Side-chain replacements in a nanobody directed at a dinitrogenase cofactor biosynthesis domain

A glutamine on a helix of the target stood out in the modelled binding site, hydrogen bonding with both the framework and the CDR3 loop of the starting nanobody. The target was a dinitrogenase iron-molybdenum cofactor biosynthesis domain-containing protein from Desulfurobacteriaceae. All structures and effects on binding were computed, and none was tested by experiment.

Target sequence: MKIAVPVTEDKRETEVTEFGRAPFFAIIEENNVRFVKNPGSEASSGAGVKASQFIINEGVEKVILKKPAGPHASSALEQAGIKVEIREGLKTLNEIF

Starting nanobody: EVQLVESGGGLVQPGGSLTLSCAASGFTFSSSPMAWYRQAPGKKRELVAGISSGGRTRYDDSVKGRFTISRDNAKNSVYLQMNSLRAEDTAVYYCARYTLLSSGRIEFVWGQGTLVTVSS

Predicted complex (target, then binder):
């Protein structure tokens, strides 16, 4: 399963942050992780939708979030069949391993 | 006009295999993300597999490891190889092109669907 997590830095010790404007996504496959810049972070508007488009294009199957994404991003992910798991209290990427 | 035409559905025994095909026309296929969805009676249409314009794939958990989506840009076609079929895979399968709008709404273009029945 390919999982995306919005994060603040491109390293494993990073904090988890909000979906739309996260600087990076951590892409997790079978306990391997890579970091990719989130095009939504630089958007003048529509950051959540741009982030959603990127997630879809990466072939992501699930996102793990500390809180729900904005309504437009949530709608896009649901329609695209991407699972959304909310983990209240999630602070760091290492908590997901 | 945009057209998507599915084929390859039929009756198959559990454990069997089928290949679905989708012929696309009326748009720039090579730059378009494509997907297969399915709908069982009385249920919502749900994602089976998606493929980006660049060939990245994604799968619903219920089919991962058994189904493979692929595309052939030279033939404007999307395929779904279905192996190890189970009764719960019985559904009408739809080829889809989708476009994510700035509002967050996805605009789908659907084919007519092809029926897959998995039964003893």
């Amino acid at each position: 399963m390919k999982i995306a997590v919005p994060v603040t830095e491109d390293k494993r010790e990073t904090e988890v942050t909000e979906f739309g404007r996260a600087p990076f996504f951590a892409i997790i496959e079978e306990n391997n992780v890579r970091f990719v810049k989130n095009p939504g972070s630089e958007a003048s508007s529509g950051a959540g939708v741009k982030a959603s488009q990127f997630i879809i294009n990466e072939g992501v199957e699930k996102v793990i979030l500390k809180k729900p994404a904005g309504p437009h991003a949530s709608s896009a992910l649901e329609q695209a069949g991407i699972k959304v798991e909310i983990r209240e209290g999630l602070k760091t990427l290492n908590e997901i391993f | 006009e945009v057209q998507l035409v599915e084929s390859g559905g039929g009756l198959v025994q559990p454990g069997g295999s089928l290949t679905l095909s989708c012929a696309a026309s009326g748009f720039t296929f090579s730059s378009s993300p494509m997907a297969w969805y399915r709908q069982a009676p009385g249920k919502k249409r749900e994602l089976v597999a998606g493929i980006s314009s660049g060939g990245r794939t994604r799968y619903d958990d219920s089919v991962k490891g058994r189904f493979t989506i692929s595309r052939d840009n030279a033939k404007n076609s999307v395929y779904l190889q279905m192996n190890s079929l189970r009764a719960e895979d019985t559904a009408v399968y739809y080829c889809a092109r989708y476009t994510l709008l700035s509002s967050g709404r996805i605009e789908f273009v659907w084919g007519q669907g092809t029926l897959v029945t998995v039964s003893s």

Residues were numbered sequentially along each chain, without an antibody numbering scheme. Each variant carried one replacement in the binder and was compared with the reference, the best design up to that point.

1. Arginine 56, in CDR2, was changed to asparagine. The arginine had packed against target Glu58 and formed a salt bridge with it, while lying near the like charges of target Lys2 and Arg34. The variant was expected to bind about as well as the reference and was set aside. Asn56 still touched Glu58, and both it and binder Ser52 gained hydrogen bonds to the backbone of target Asn57. These bonds and reduced repulsion may have offset the lost salt bridge.

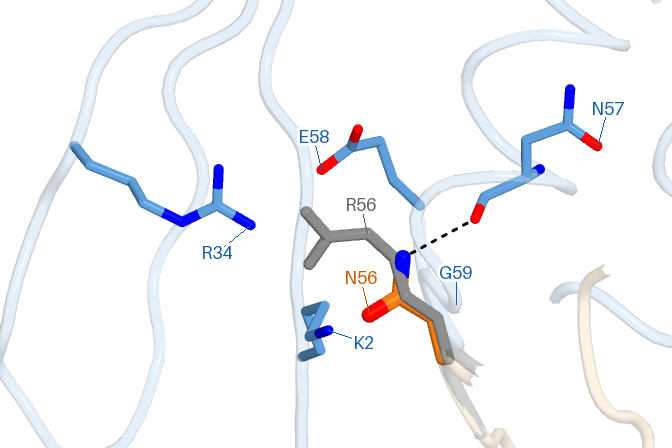
Arginine 56 to asparagine, with the old side chain in gray, the new one in orange, and target Lys2, Arg34, Asn57 and Glu58 in blue. In every panel, a dashed line is a polar contact in that particular model; only those that persist from model to model count as bonds in the text.

2. Tyrosine 98, a CDR3 residue resting against target Ile56, was changed to leucine. In this binder, the replacement was predicted to strengthen binding, and the variant became the reference. Leu98 made no steady contact with the target, and binder Arg58 stopped packing against target Ala80. The contacts did not explain the gain, although the bulky ring may have crowded the interface.

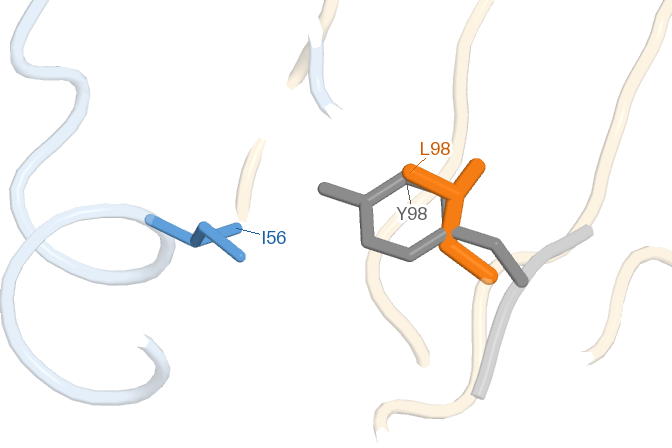
Tyrosine 98 to leucine, beside target Ile56.

3. Serine 102 of CDR3, which only grazed target Val49 and His72, was changed to glycine. For predicted binding, the replacement was roughly neutral, and serine was retained. Gly102 stayed just as marginal to the same residues, suggesting that the serine side chain contributed little.

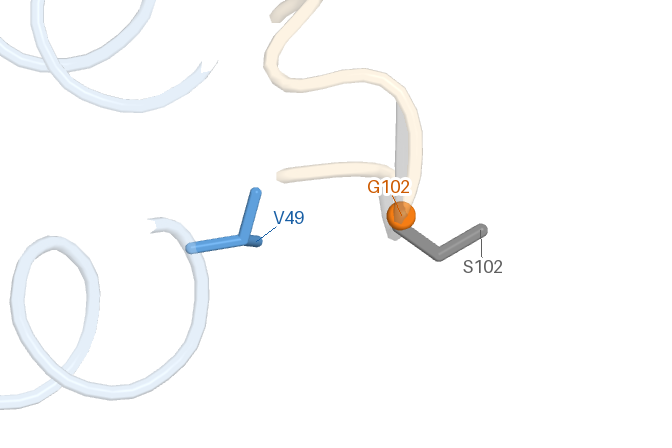
Serine 102 to glycine, near target Val49.

4. Arginine 58, in CDR2, was changed to serine. The arginine had lain against target Gly59 and Glu61 and hydrogen bonded to the backbone of target Ala80. In silico, affinity declined steeply relative to the reference, which was kept. The variant could not be placed reliably on the target; serine was probably too short to span the same surface.

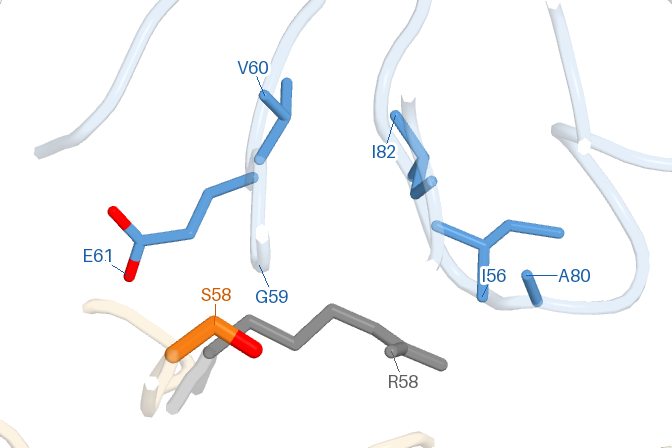
Arginine 58 to serine, with target Gly59, Glu61 and Ala80.

5. Arginine 56, paired with target Glu58 and close to target Lys2 and Arg34, was changed to serine. The variant was expected to bind far less tightly than the reference and was dropped. No dependable binding arrangement emerged. Since asparagine had been tolerated, loss of charge alone was an unlikely cause, and serine may have lacked the reach to keep contact with Glu58.

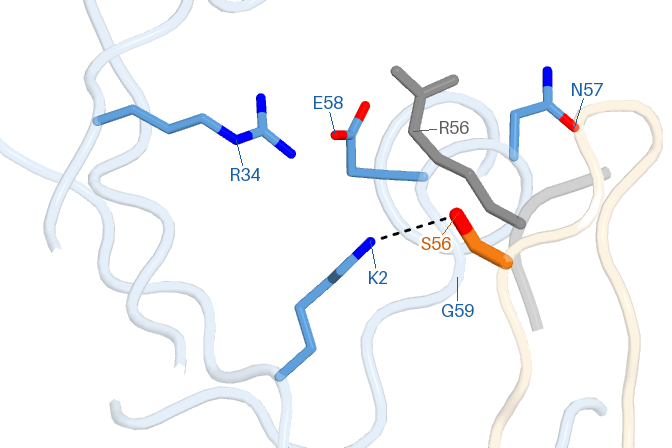
Arginine 56 to serine, with target Lys2, Arg34, Asn57 and Glu58.

6. Glycine 104 was changed to methionine. This CDR3 glycine had hydrogen bonded through its backbone to target Gln79 and to the backbone of target Ala76. In this binder, the replacement greatly reduced predicted binding, so glycine stayed. The position of the nanobody became uncertain, plausibly because a loop running so close to the helix left little room for a side chain.

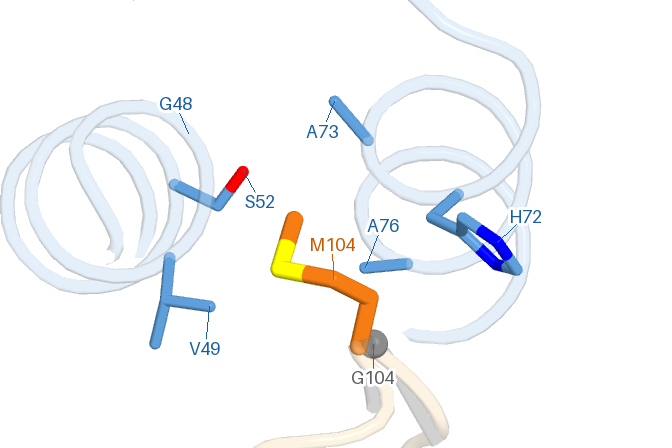
Glycine 104 to methionine, among target Val49, Ser52, His72 and Ala76.

7. Arginine 56 was changed to asparagine, now in the design containing Leu98. The arginine had still been salt-bridged to target Glu58, near target Lys2 and Arg34. As far as computed binding went, the replacement was beneficial, and it was carried forward. Asn56 again packed against Glu58 and bonded to the backbone of target Asn57. A neutral amide probably suited this patch of mixed charge, but the contacts did not show why it had made no difference in variant 1.

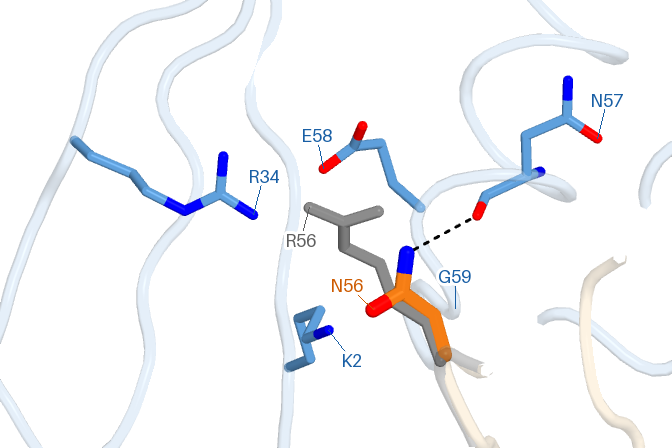
Arginine 56 to asparagine, with target Lys2, Arg34, Asn57 and Glu58.

8. Phenylalanine 108 of CDR3, in only glancing contact with target Gln79, was changed to glutamine. The variant's modelled affinity fell far below that of the reference, and phenylalanine was kept. No trustworthy model of the complex resulted. So slight a contact could not account for the loss; the ring may instead have supported the shape of the loop.

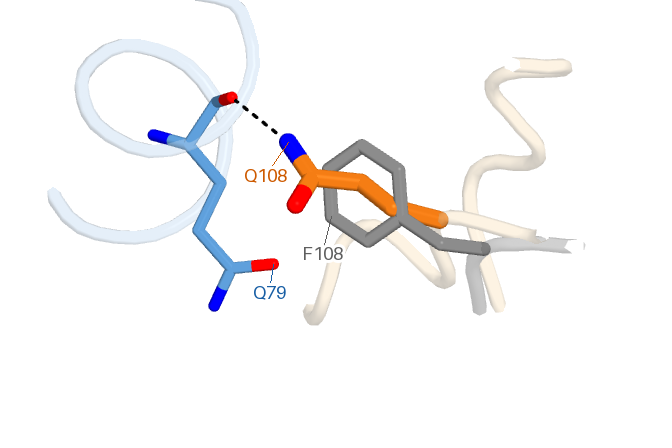
Phenylalanine 108 to glutamine, beside target Gln79.

9. Isoleucine 106, in CDR3, was changed to leucine. It had packed against target Gln79 and Ala80 and made a backbone hydrogen bond to Gln79. The variant was predicted to bind much more weakly than the reference and was not retained. Leu106 preserved the packing but lost the hydrogen bond, and binder Gly104 lost its bonds to target Ala76 and Gln79. The branch close to the backbone in isoleucine may have held the loop aligned with the helix.

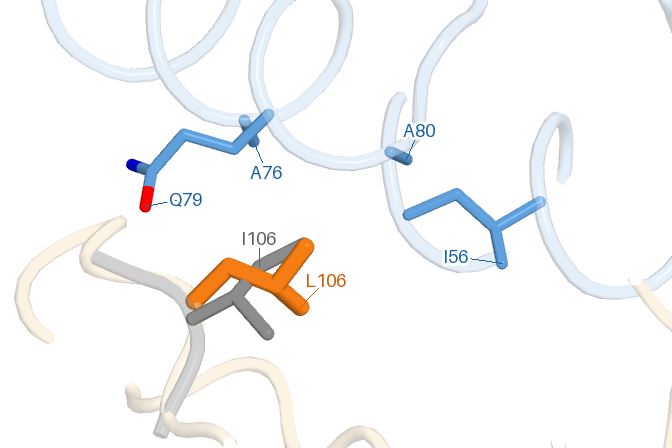
Isoleucine 106 to leucine, with target Ile56, Ala76, Gln79 and Ala80.

10. Proline 33, a CDR1 residue that scarcely reached target Asn57, was changed to glutamine. In this binder, the replacement boosted predicted binding greatly, giving a new reference. Gln33 packed against target Ile56, the residue once touched by binder Tyr98. The longer, flexible side chain probably covered hydrophobic surface that proline could not reach.

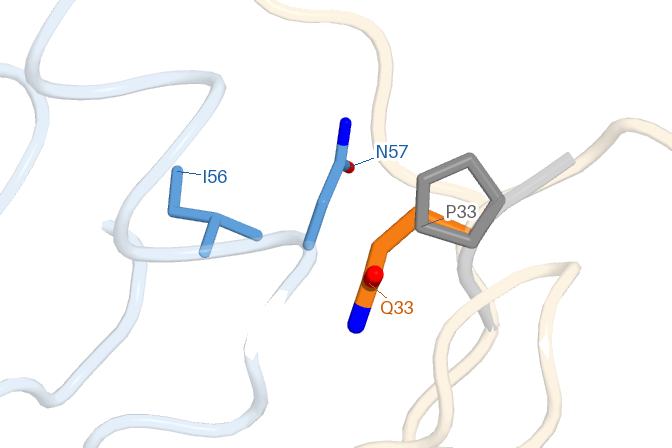
Proline 33 to glutamine, with target Ile56 and Asn57.

11. Arginine 58, which lay along target Gly59 and Glu61 and bonded to the backbone of target Ala80, was changed to tyrosine. For predicted binding, the replacement was severely detrimental, and the reference stood. The variant found no well-defined placement. Bulk alone was apparently insufficient, as a rigid, neutral ring offered neither the flexibility nor the charged tip of arginine.

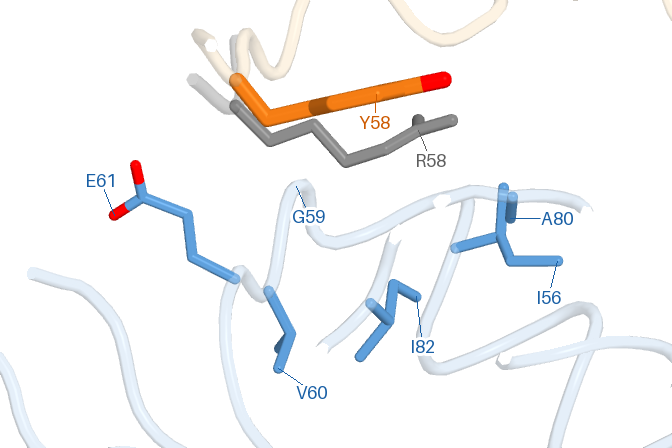
Arginine 58 to tyrosine, with target Gly59, Glu61 and Ala80.

12. Leucine 100 of CDR3, nestled among target Val49, Ser52, Gln53 and Ala76, was changed to histidine. In silico, affinity dropped sharply relative to the reference, so leucine remained. His100 touched target Gln53 and Ile56, while binder Gln33 exchanged its packing on Ile56 for a hydrogen bond to target Asn57. Binder Ile106 gained contact with Ala76, but binder Gly104 lost its bonds to target Ala76 and Gln79. The polar ring probably fitted poorly between the helices and displaced its neighbours.

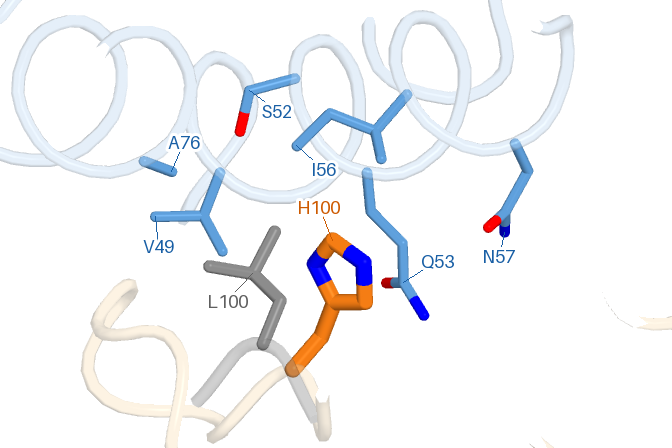
Leucine 100 to histidine, among target Val49, Ser52, Gln53, Ile56 and Ala76.

13. Leucine 101, a CDR3 residue that merely brushed target Val49, was changed to tyrosine. The variant was expected to bind about as tightly as the reference, which was left unchanged. Tyr101 was similarly peripheral, so the position probably had room for a ring but gained nothing from it.

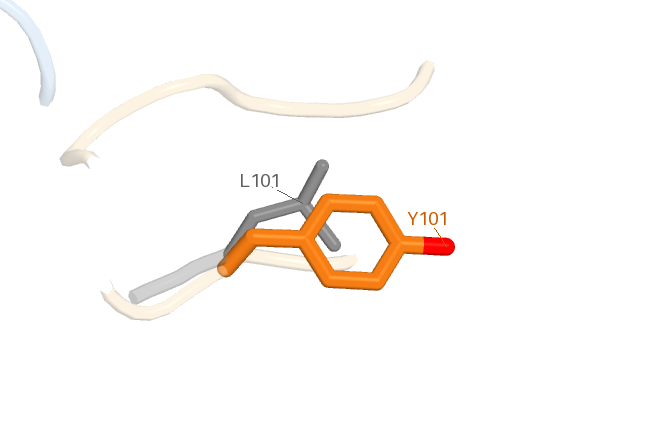
Leucine 101 to tyrosine, with no target residue near enough to be drawn.

14. Arginine 58, in contact with target Gly59, Glu61 and the backbone of Ala80, was changed to valine. In this binder, the replacement was computed to weaken binding greatly and was discarded. The complex could not be modelled with confidence. Like serine and tyrosine, valine presumably could not substitute for a long, positively charged hydrogen bond donor beside the acidic Glu61.

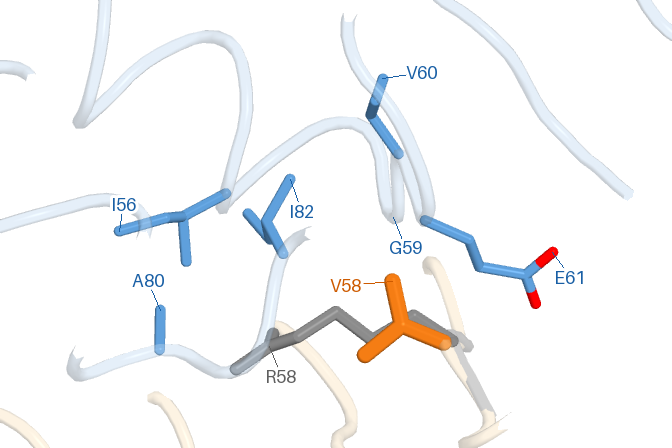
Arginine 58 to valine, overlaid on the earlier design's pose, with target Gly59, Glu61 and Ala80.

15. Glycine 104, whose backbone now bonded to target Ser75, Ala76 and Gln79, was changed to isoleucine. As far as modelled binding went, the replacement was strongly detrimental, and glycine was kept. Ile104 leaned on target His72 and binder Ile106 reached Ala76, but binder Leu100 lost contact with target Ser52 and Ala76. Together with the methionine variant, this suggested that a bulky side chain here disturbed the seating of the loop.

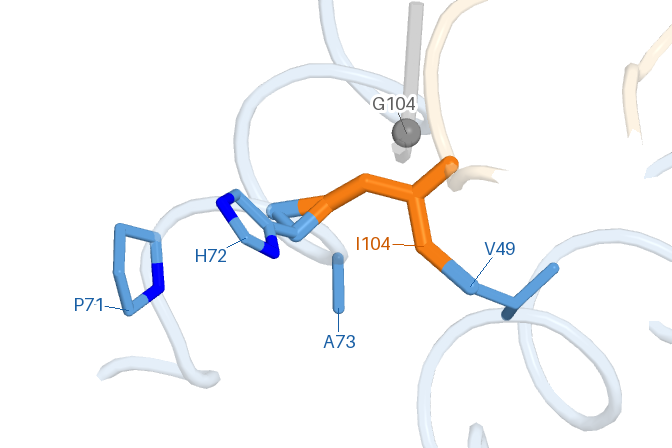
Glycine 104 to isoleucine, with target Val49, Pro71, His72 and Ala73.

16. Leucine 98, which lightly touched target Ala80, was changed to tyrosine. The variant's computed affinity was far below that of the reference, and leucine was retained. Tyr98 packed against target Ile56, while binder Gln33 left Ile56 and hydrogen bonded to target Asn57. The two side chains probably competed for the same surface, which could explain why tyrosine cost more here than it had alongside binder Pro33.

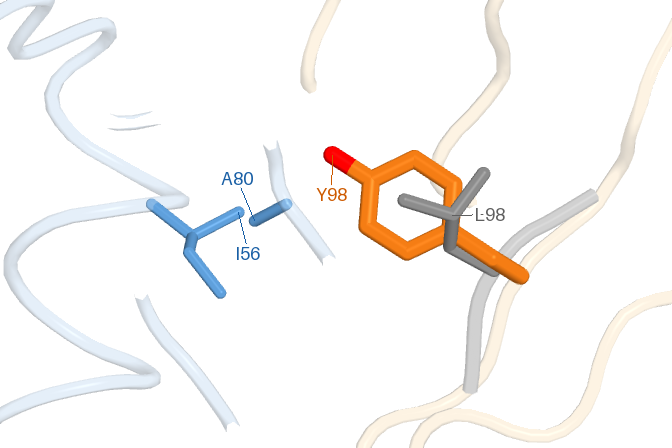
Leucine 98 to tyrosine, with target Ile56 and Ala80.

The best design overall was variant 10, which combined tyrosine 98 to leucine, arginine 56 to asparagine and proline 33 to glutamine. It was predicted to bind far better than the starting nanobody, and its interface was modelled with confidence.

Final sequence: EVQLVESGGGLVQPGGSLTLSCAASGFTFSSSQMAWYRQAPGKKRELVAGISSGGNTRYDDSVKGRFTISRDNAKNSVYLQMNSLRAEDTAVYYCARLTLLSSGRIEFVWGQGTLVTVSS

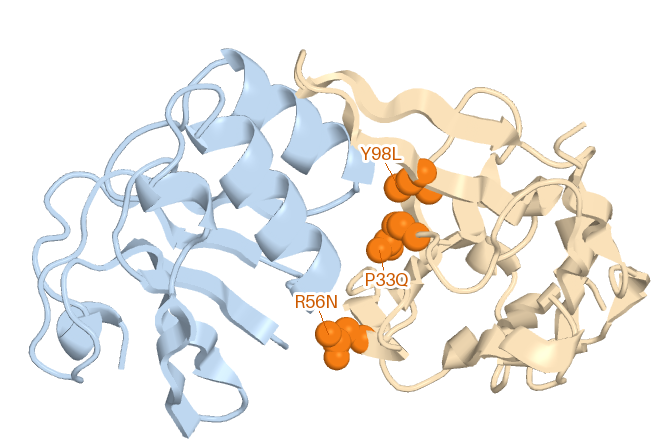
The final complex, with the target in pale blue, the binder in pale orange and the side chains that differ from the start as orange spheres.

The predictions favored a binder whose CDR3 lay close against the target's helices: leucine at 100 to fit between them, glycine at 104 and isoleucine at 106 to maintain backbone hydrogen bonds around target Gln79, and phenylalanine at 108. In CDR2 they favored arginine at 58 and, alongside Leu98, a neutral amide at 56. Target Ile56 was best covered by glutamine at binder position 33, with leucine at 98 apparently leaving it room. Binder positions 101 and 102 tolerated the replacements tried, while the framework contacts, including salt bridges from binder Asp60 and Lys64 to target Lys83 and Glu61 respectively, were never varied. The predictions disfavored bulk at 104, histidine at 100, leucine at 106, glutamine at 108, serine at 56, tyrosine at 98 and every tested substitute for Arg58.